A helical minibinder for the PTS fructose transporter subunit IIA

A binder at this site has to cover hydrophobic side chains while also accommodating the charged groups and backbone polar atoms scattered among them. The surface is part helix and part loop, and any polar group stripped of its water needs a new partner. The target is the PTS fructose transporter subunit IIA from Eubacteriales, possibly a single domain of it, and the binder has 83 residues.

Target sequence: MVGIIVSGHGNFASGLLSTLKLIAGEQENVIGIDFIDGQGSAELKNNIKETINNFGDDIFILTDLAGGSPFTNSVLLKEELINKNIEVISGTNIPMLLEVVLGRDNVELKDLIETAKEAGANGINIFKLKEKQLDDENLNDGI

Starting binder sequence: SLSDWTPGELAKKEKRVKYLLKKNKKQFGEIFARIAKNFKKDVKMVGGSKKGLRIVKQAAAQNVEYFSKLFMKNVVNILKILQ

All structures and binding outcomes here are computed predictions, and none has been measured.

At the start, the binder's first helix reaches target Leu22, Leu102 and Asp105. Its second helix runs from the target loop at Phe127 to Lys130, past Pro95, Leu98 and Glu99, to Asn106 and Val107. Each candidate is made from the best design so far, called the reference, and substitutions always refer to the binder.

Versus the starting design, Tyr66Asp is predicted to bind about equally well. The tyrosine lies against target Pro95 and hydrogen bonds to its backbone, whereas the short aspartate finds no lasting partner. Meanwhile binder Leu70 gains contact with target Leu102, and binder Asn74 bonds to target Asn106, which may offset the loss. Tyr66 stays.

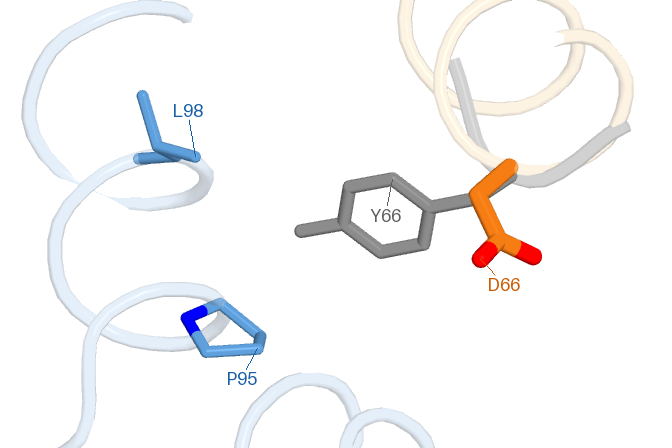
Tyr66Asp near target Pro95 and Leu98, with the old side chain gray, the new one orange and target residues blue. In every panel, a dashed line is a polar contact in that particular model; the discussion ignores those that don't recur across predictions.

For the Gln62Glu/Asn77Asp candidate, predicted affinity rises, and it becomes the reference. Position 62 still grazes target Phe127 and now also Lys130, while position 77 remains against target Val107. Binder Tyr66 trades its packing with target Pro95 for a hydrogen bond to Glu99, and binder Lys73 loses its salt bridge to that glutamate. An acid near Lys130 could be favorable, but neither substitution can be credited separately.

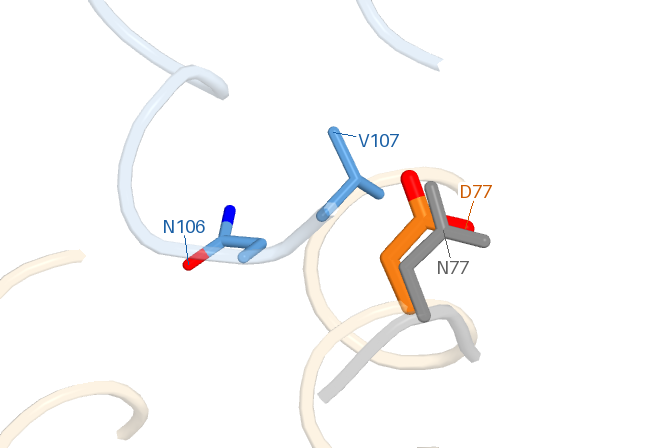
Asn77Asp beside target Asn106 and Val107.

Introducing Arg54Tyr leaves the modelled grip on the target much as it was. The arginine touches target Leu129 and Lys132 and hydrogen bonds to the backbone of Lys130. Tyrosine keeps only the Leu129 contact, and the bond from binder Tyr66 to target Glu99 also disappears. The arginine's polar contact seems dispensable here, but with nothing gained, the reference is unchanged.

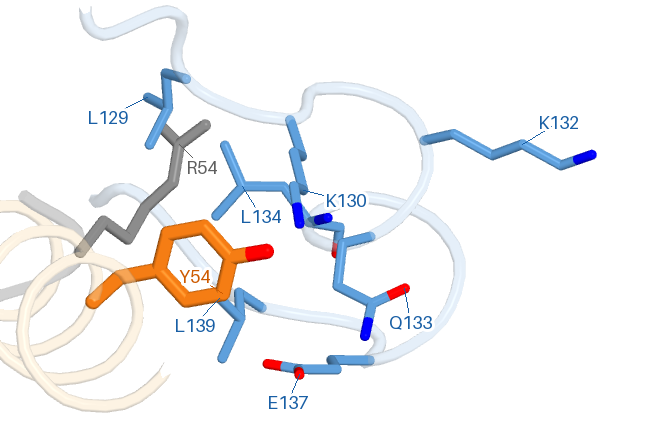
Arg54Tyr among target Leu129, Lys130, Lys132 and the residues that follow them.

Taken on its own, Lys51Leu appears to favor binding in the prediction, and it is carried forward. Both side chains only brush target Leu129, so the contacts offer little explanation. Leucine may simply be a better neighbor for that hydrophobic residue, and it removes a positive charge near a lysine-rich loop.

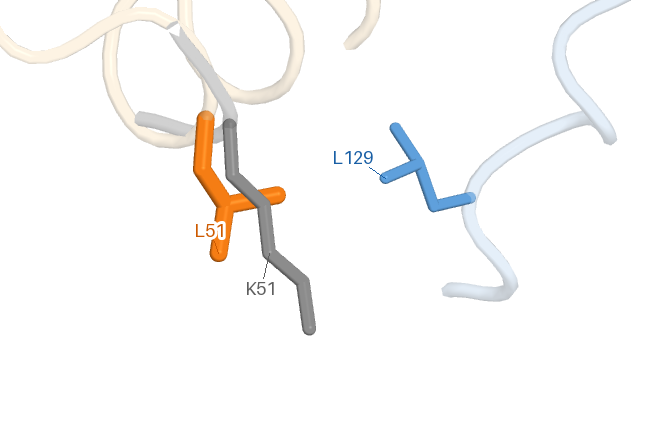
Lys51Leu next to target Leu129.

When Gln58Phe is set against the reference, its computed binding proves inferior. The glutamine lies along target Phe127, Leu129 and Lys130 and hydrogen bonds to the backbone of Lys128 and Lys130. Phenylalanine still fits against the loop and reaches target Gln133, but cannot form those bonds. Binder Arg54 also shifts from target Leu129 and Lys130 toward Glu137. Hydrophobic bulk seems a poor exchange for pairing with the backbone, and Gln58 stays.

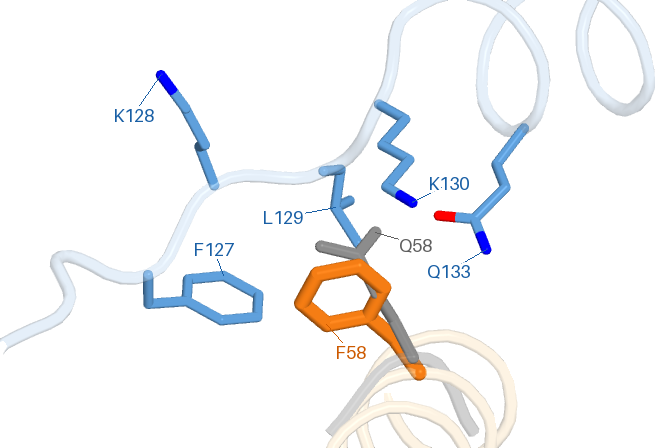
Gln58Phe against target Phe127 to Lys130 and Gln133.

The Leu70Val candidate outperforms the reference in predicted binding and replaces it. Either residue rests against target Glu99. With the smaller valine, binder Tyr66 also settles against Glu99 and binder Lys73 hydrogen bonds to target Thr115, although binder Phe67 loses touch with target Ile23. The shorter side chain may let its neighbors seat more comfortably.

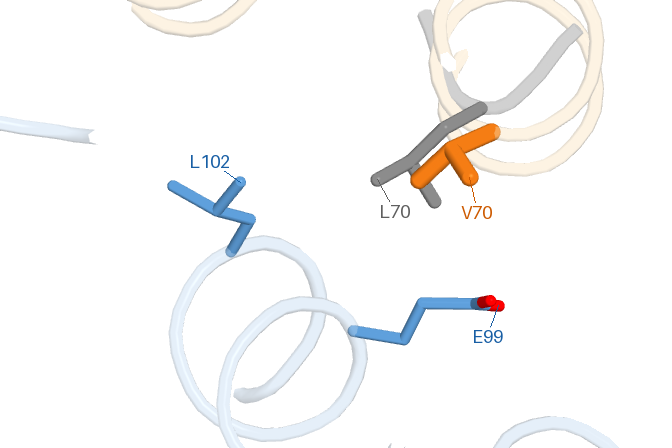
Leu70Val beside target Glu99 and Leu102.

Relative to this reference, Gln58Glu is predicted to bind worse and is dropped. Glutamate has almost the shape of glutamine and still meets target Phe127, Leu129 and Lys130, yet the backbone hydrogen bonds vanish. A carboxylate cannot donate to a backbone carbonyl as an amide can. Together with the phenylalanine result, this suggests that the hydrogen bonds are what make glutamine valuable here.

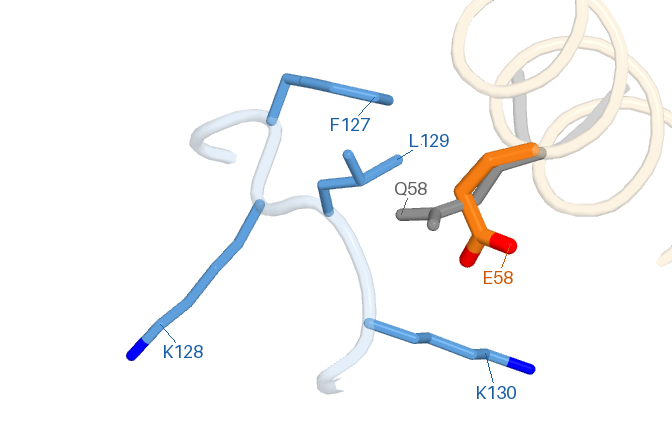
Gln58Glu against target Phe127, Lys128, Leu129 and Lys130.

With Val75Thr, computed affinity stays about level. Neither residue makes a persistent contact with the target, so exchanging a methyl for a hydroxyl has little to act on at the interface. The reference keeps valine.

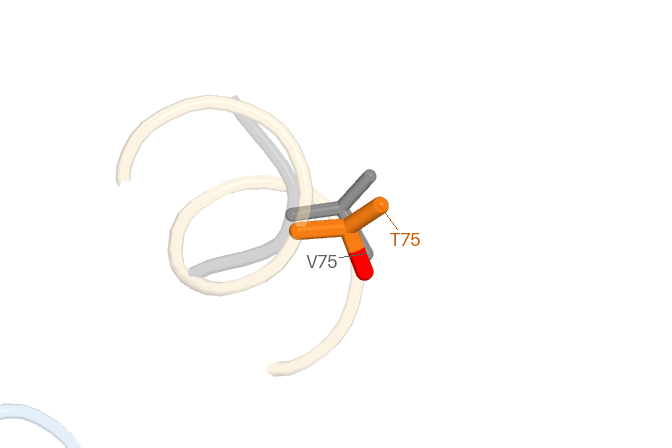
Val75Thr, with no target residue near enough to be drawn.

The binder is next altered by Glu62His/Asn74Ser, and its predicted grip loosens. Histidine gives up the glutamate's light contacts with target Phe127 and Lys130 for a glancing one with Asn125. Asn74 hydrogen bonds to the backbone of target Leu102, whereas the shorter serine merely skims Leu102 and Asn106. The lost bond is a plausible cause, though the two effects cannot be separated. Neither substitution is kept.

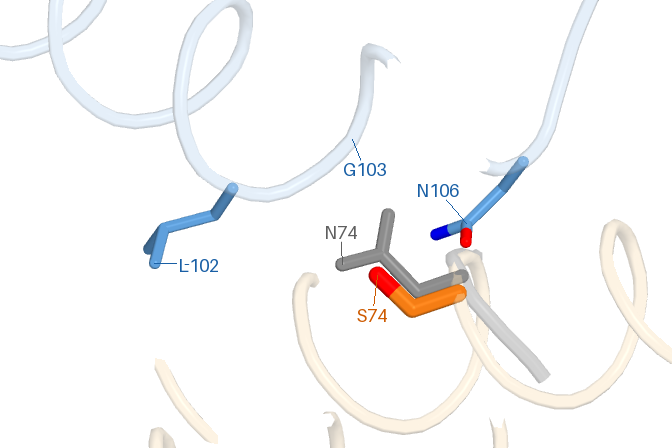
Asn74Ser near target Leu102, Gly103 and Asn106.

By itself, Ile55Leu looks roughly neutral for predicted binding. Isoleucine spans target Phe127 and Leu129, while leucine, branching one carbon farther out, holds only Phe127. This hydrophobic patch seems to tolerate some change of shape, and the reference stands.

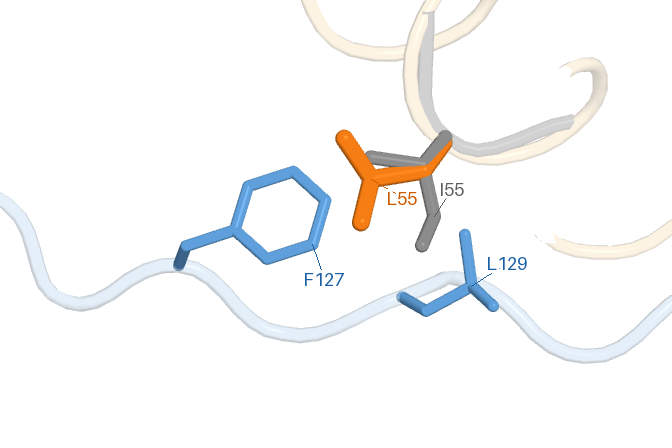
Ile55Leu beside target Phe127 and Leu129.

Compared with the reference, Arg16Ile/Gln27Asn/Gln58Arg/Phe67Leu shows inferior modelled binding and is set aside. Ile16 cannot make the arginine's hydrogen bond to the backbone of target Asp105, and Leu67 scarcely reaches target Leu98, which the phenylalanine covered. Binder Asn27 does make firmer contact with target Leu102. Arg58 keeps target Phe127 and Leu129 but loses the backbone bonds, and binder Arg54 leaves target Lys132. This fits the earlier results at position 58, though any of several losses could contribute.

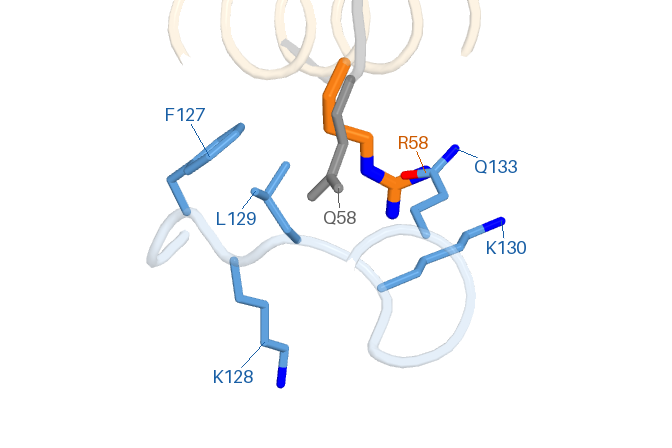
Gln58Arg against target Phe127 to Lys130 and Gln133.

The set Leu2Ser/Lys12Ala/Ile55Val/Val64Thr outperforms the reference in the prediction, and all four substitutions go forward. Only position 55 is in steady contact with the target, and valine, beta-branched like isoleucine, keeps both Phe127 and Leu129. The contacts do not account for the gain, which cannot be assigned to any one substitution.

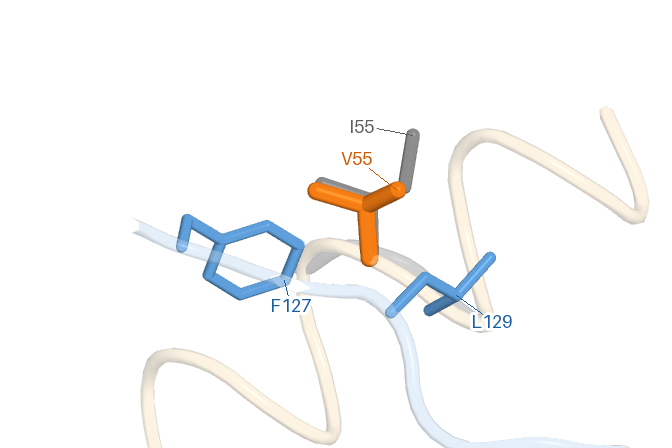
Ile55Val beside target Phe127 and Leu129.

Versus that design, Val76Lys is predicted to bind better and becomes the reference. Neither side chain engages the target consistently, so any explanation is indirect. Lysine favors a helix more than valine does, and it may steady the segment carrying binder Asn74, Asp77 and Ile78.

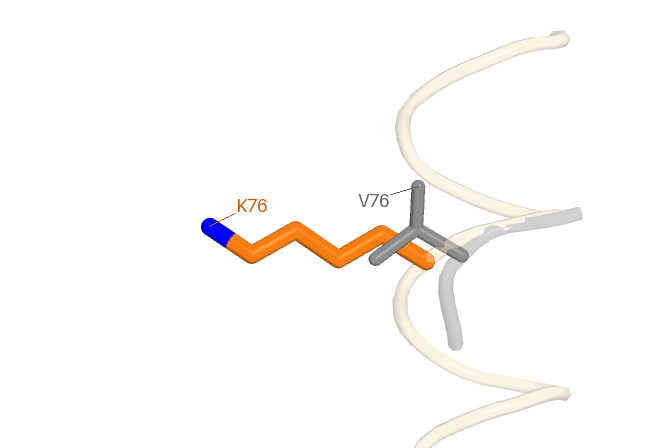
Val76Lys, with no target residue near enough to be drawn.

For Trp5Phe, expected affinity is essentially unchanged. The position lies in the binder's N-terminal loop, where neither ring has a regular partner on the target. Tryptophan is retained.

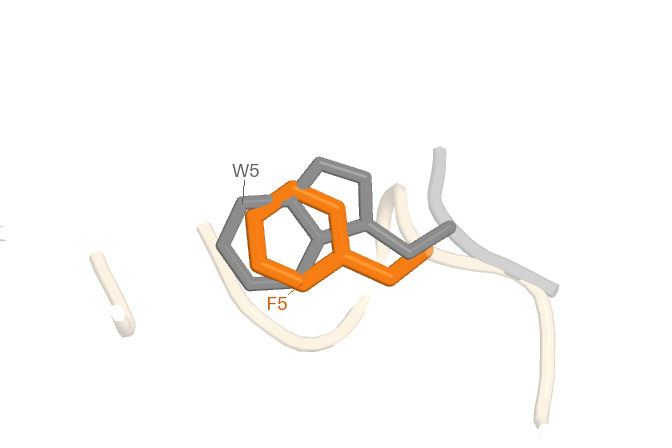
Trp5Phe, with no target residue near enough to be drawn.

Introducing Leu20Arg/Val55Tyr/Tyr66Phe/Ile78Tyr greatly loosens the predicted grip, and the candidate is discarded. In the reference these four positions meet target Asp105, the Phe127/Leu129 patch, Glu99 and Asn106, respectively. The candidate cannot be placed reliably on the target, so there are no new contacts to interpret. Three side chains grow and position 66 loses the hydroxyl that bonds to Glu99. Crowding is a possibility, but no single cause can be identified.

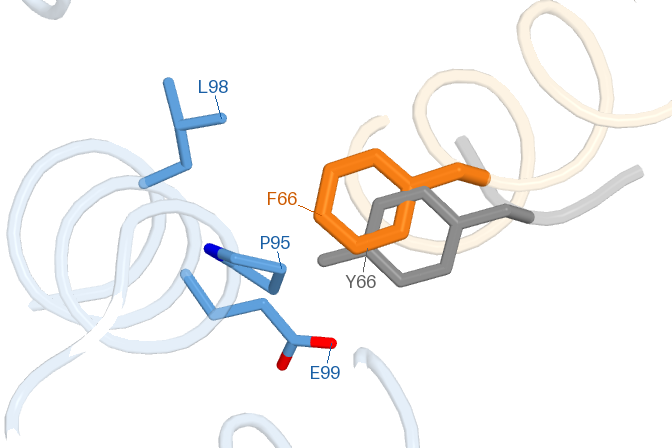
Tyr66Phe near target Pro95, Leu98 and Glu99.

Taken together, Ile31Gln/Arg34Gln/Lys50Glu/Glu62Leu appears to disfavor binding strongly in the prediction. In the reference, binder Ile31 sits lightly against target Ile23 and Leu102, and binder Arg34 hydrogen bonds to the backbone of target Leu22. Binder Glu62 grazes target Phe127, and binder Lys50 has no steady partner. The candidate's binding arrangement is too uncertain to read. Disturbing the first helix's footing near Leu22 could be responsible, but that is conjecture, and the reference stays.

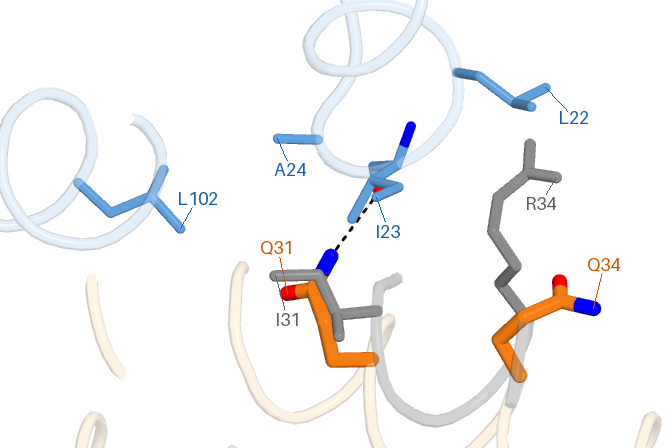
Ile31Gln and Arg34Gln near target Leu22, Ile23, Ala24 and Leu102.

When Phe28Tyr/Arg34Glu is set against the reference, its computed binding is far inferior, and it is not kept. Tyr28 lies against target Leu102 as the phenylalanine did, but Glu34 loses the arginine's bond to the Leu22 backbone and finds no replacement. Binder Tyr66 also loses its packing with target Glu99, and binder Asn74 its bond to Leu102. Both candidates lacking Arg34 fare very poorly, which points to that residue, although it is never changed alone and the new hydroxyl at position 28 may also cost something.

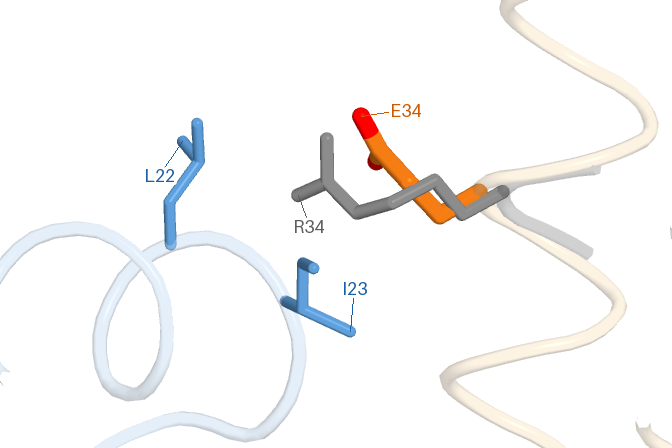
Arg34Glu beside target Leu22 and Ile23.

The best design overall is the reference established by Val76Lys. It carries Leu2Ser/Lys12Ala/Lys51Leu/Ile55Val/Gln62Glu/Val64Thr/Leu70Val/Val76Lys/Asn77Asp, has a confidently modelled interface, and is predicted to bind far better than the start.

Final binder sequence: SSSDWTPGELAAKEKRVKYLLKKNKKQFGEIFARIAKNFKKDVKMVGGSKLGLRVVKQAAAENTEYFSKVFMKNVKDILKILQ

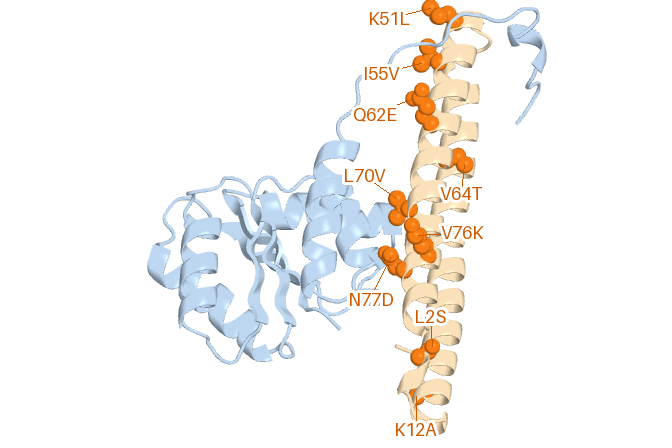
The final complex, with the target pale blue, the binder pale orange and the side chains that differ from the start as orange spheres.

The predictions favor a binder that pairs with the target's exposed backbone and covers the hydrophobic patches alongside it. The clearest preference is for glutamine at binder position 58, bonding to target Lys128 and Lys130. Arg34 at target Leu22, Asn74 at Leu102 and Arg16 at Asp105 make similar backbone bonds and look worth keeping, though that evidence comes from combined substitutions. Binder Lys23 adds a salt bridge to Asp105 that is never varied.

For packing, the favored design places modest aliphatic side chains at binder positions 51 and 55 by the Phe127/Leu129 patch, and valine rather than leucine at 70 against target Glu99. It retains Phe28 over target Leu102, Phe67 over Leu98, Leu20 by Asp105 and Ile78 by Asn106. The acids at 62 and 77 are favored as a pair, and lysine at 76 helps without a direct contact, while positions 54 and 66 each tolerate a very different residue. The predictions argue against aromatic or charged replacements for Gln58 and, less certainly, against removing Arg34, shortening Asn74 or enlarging several interface side chains at once.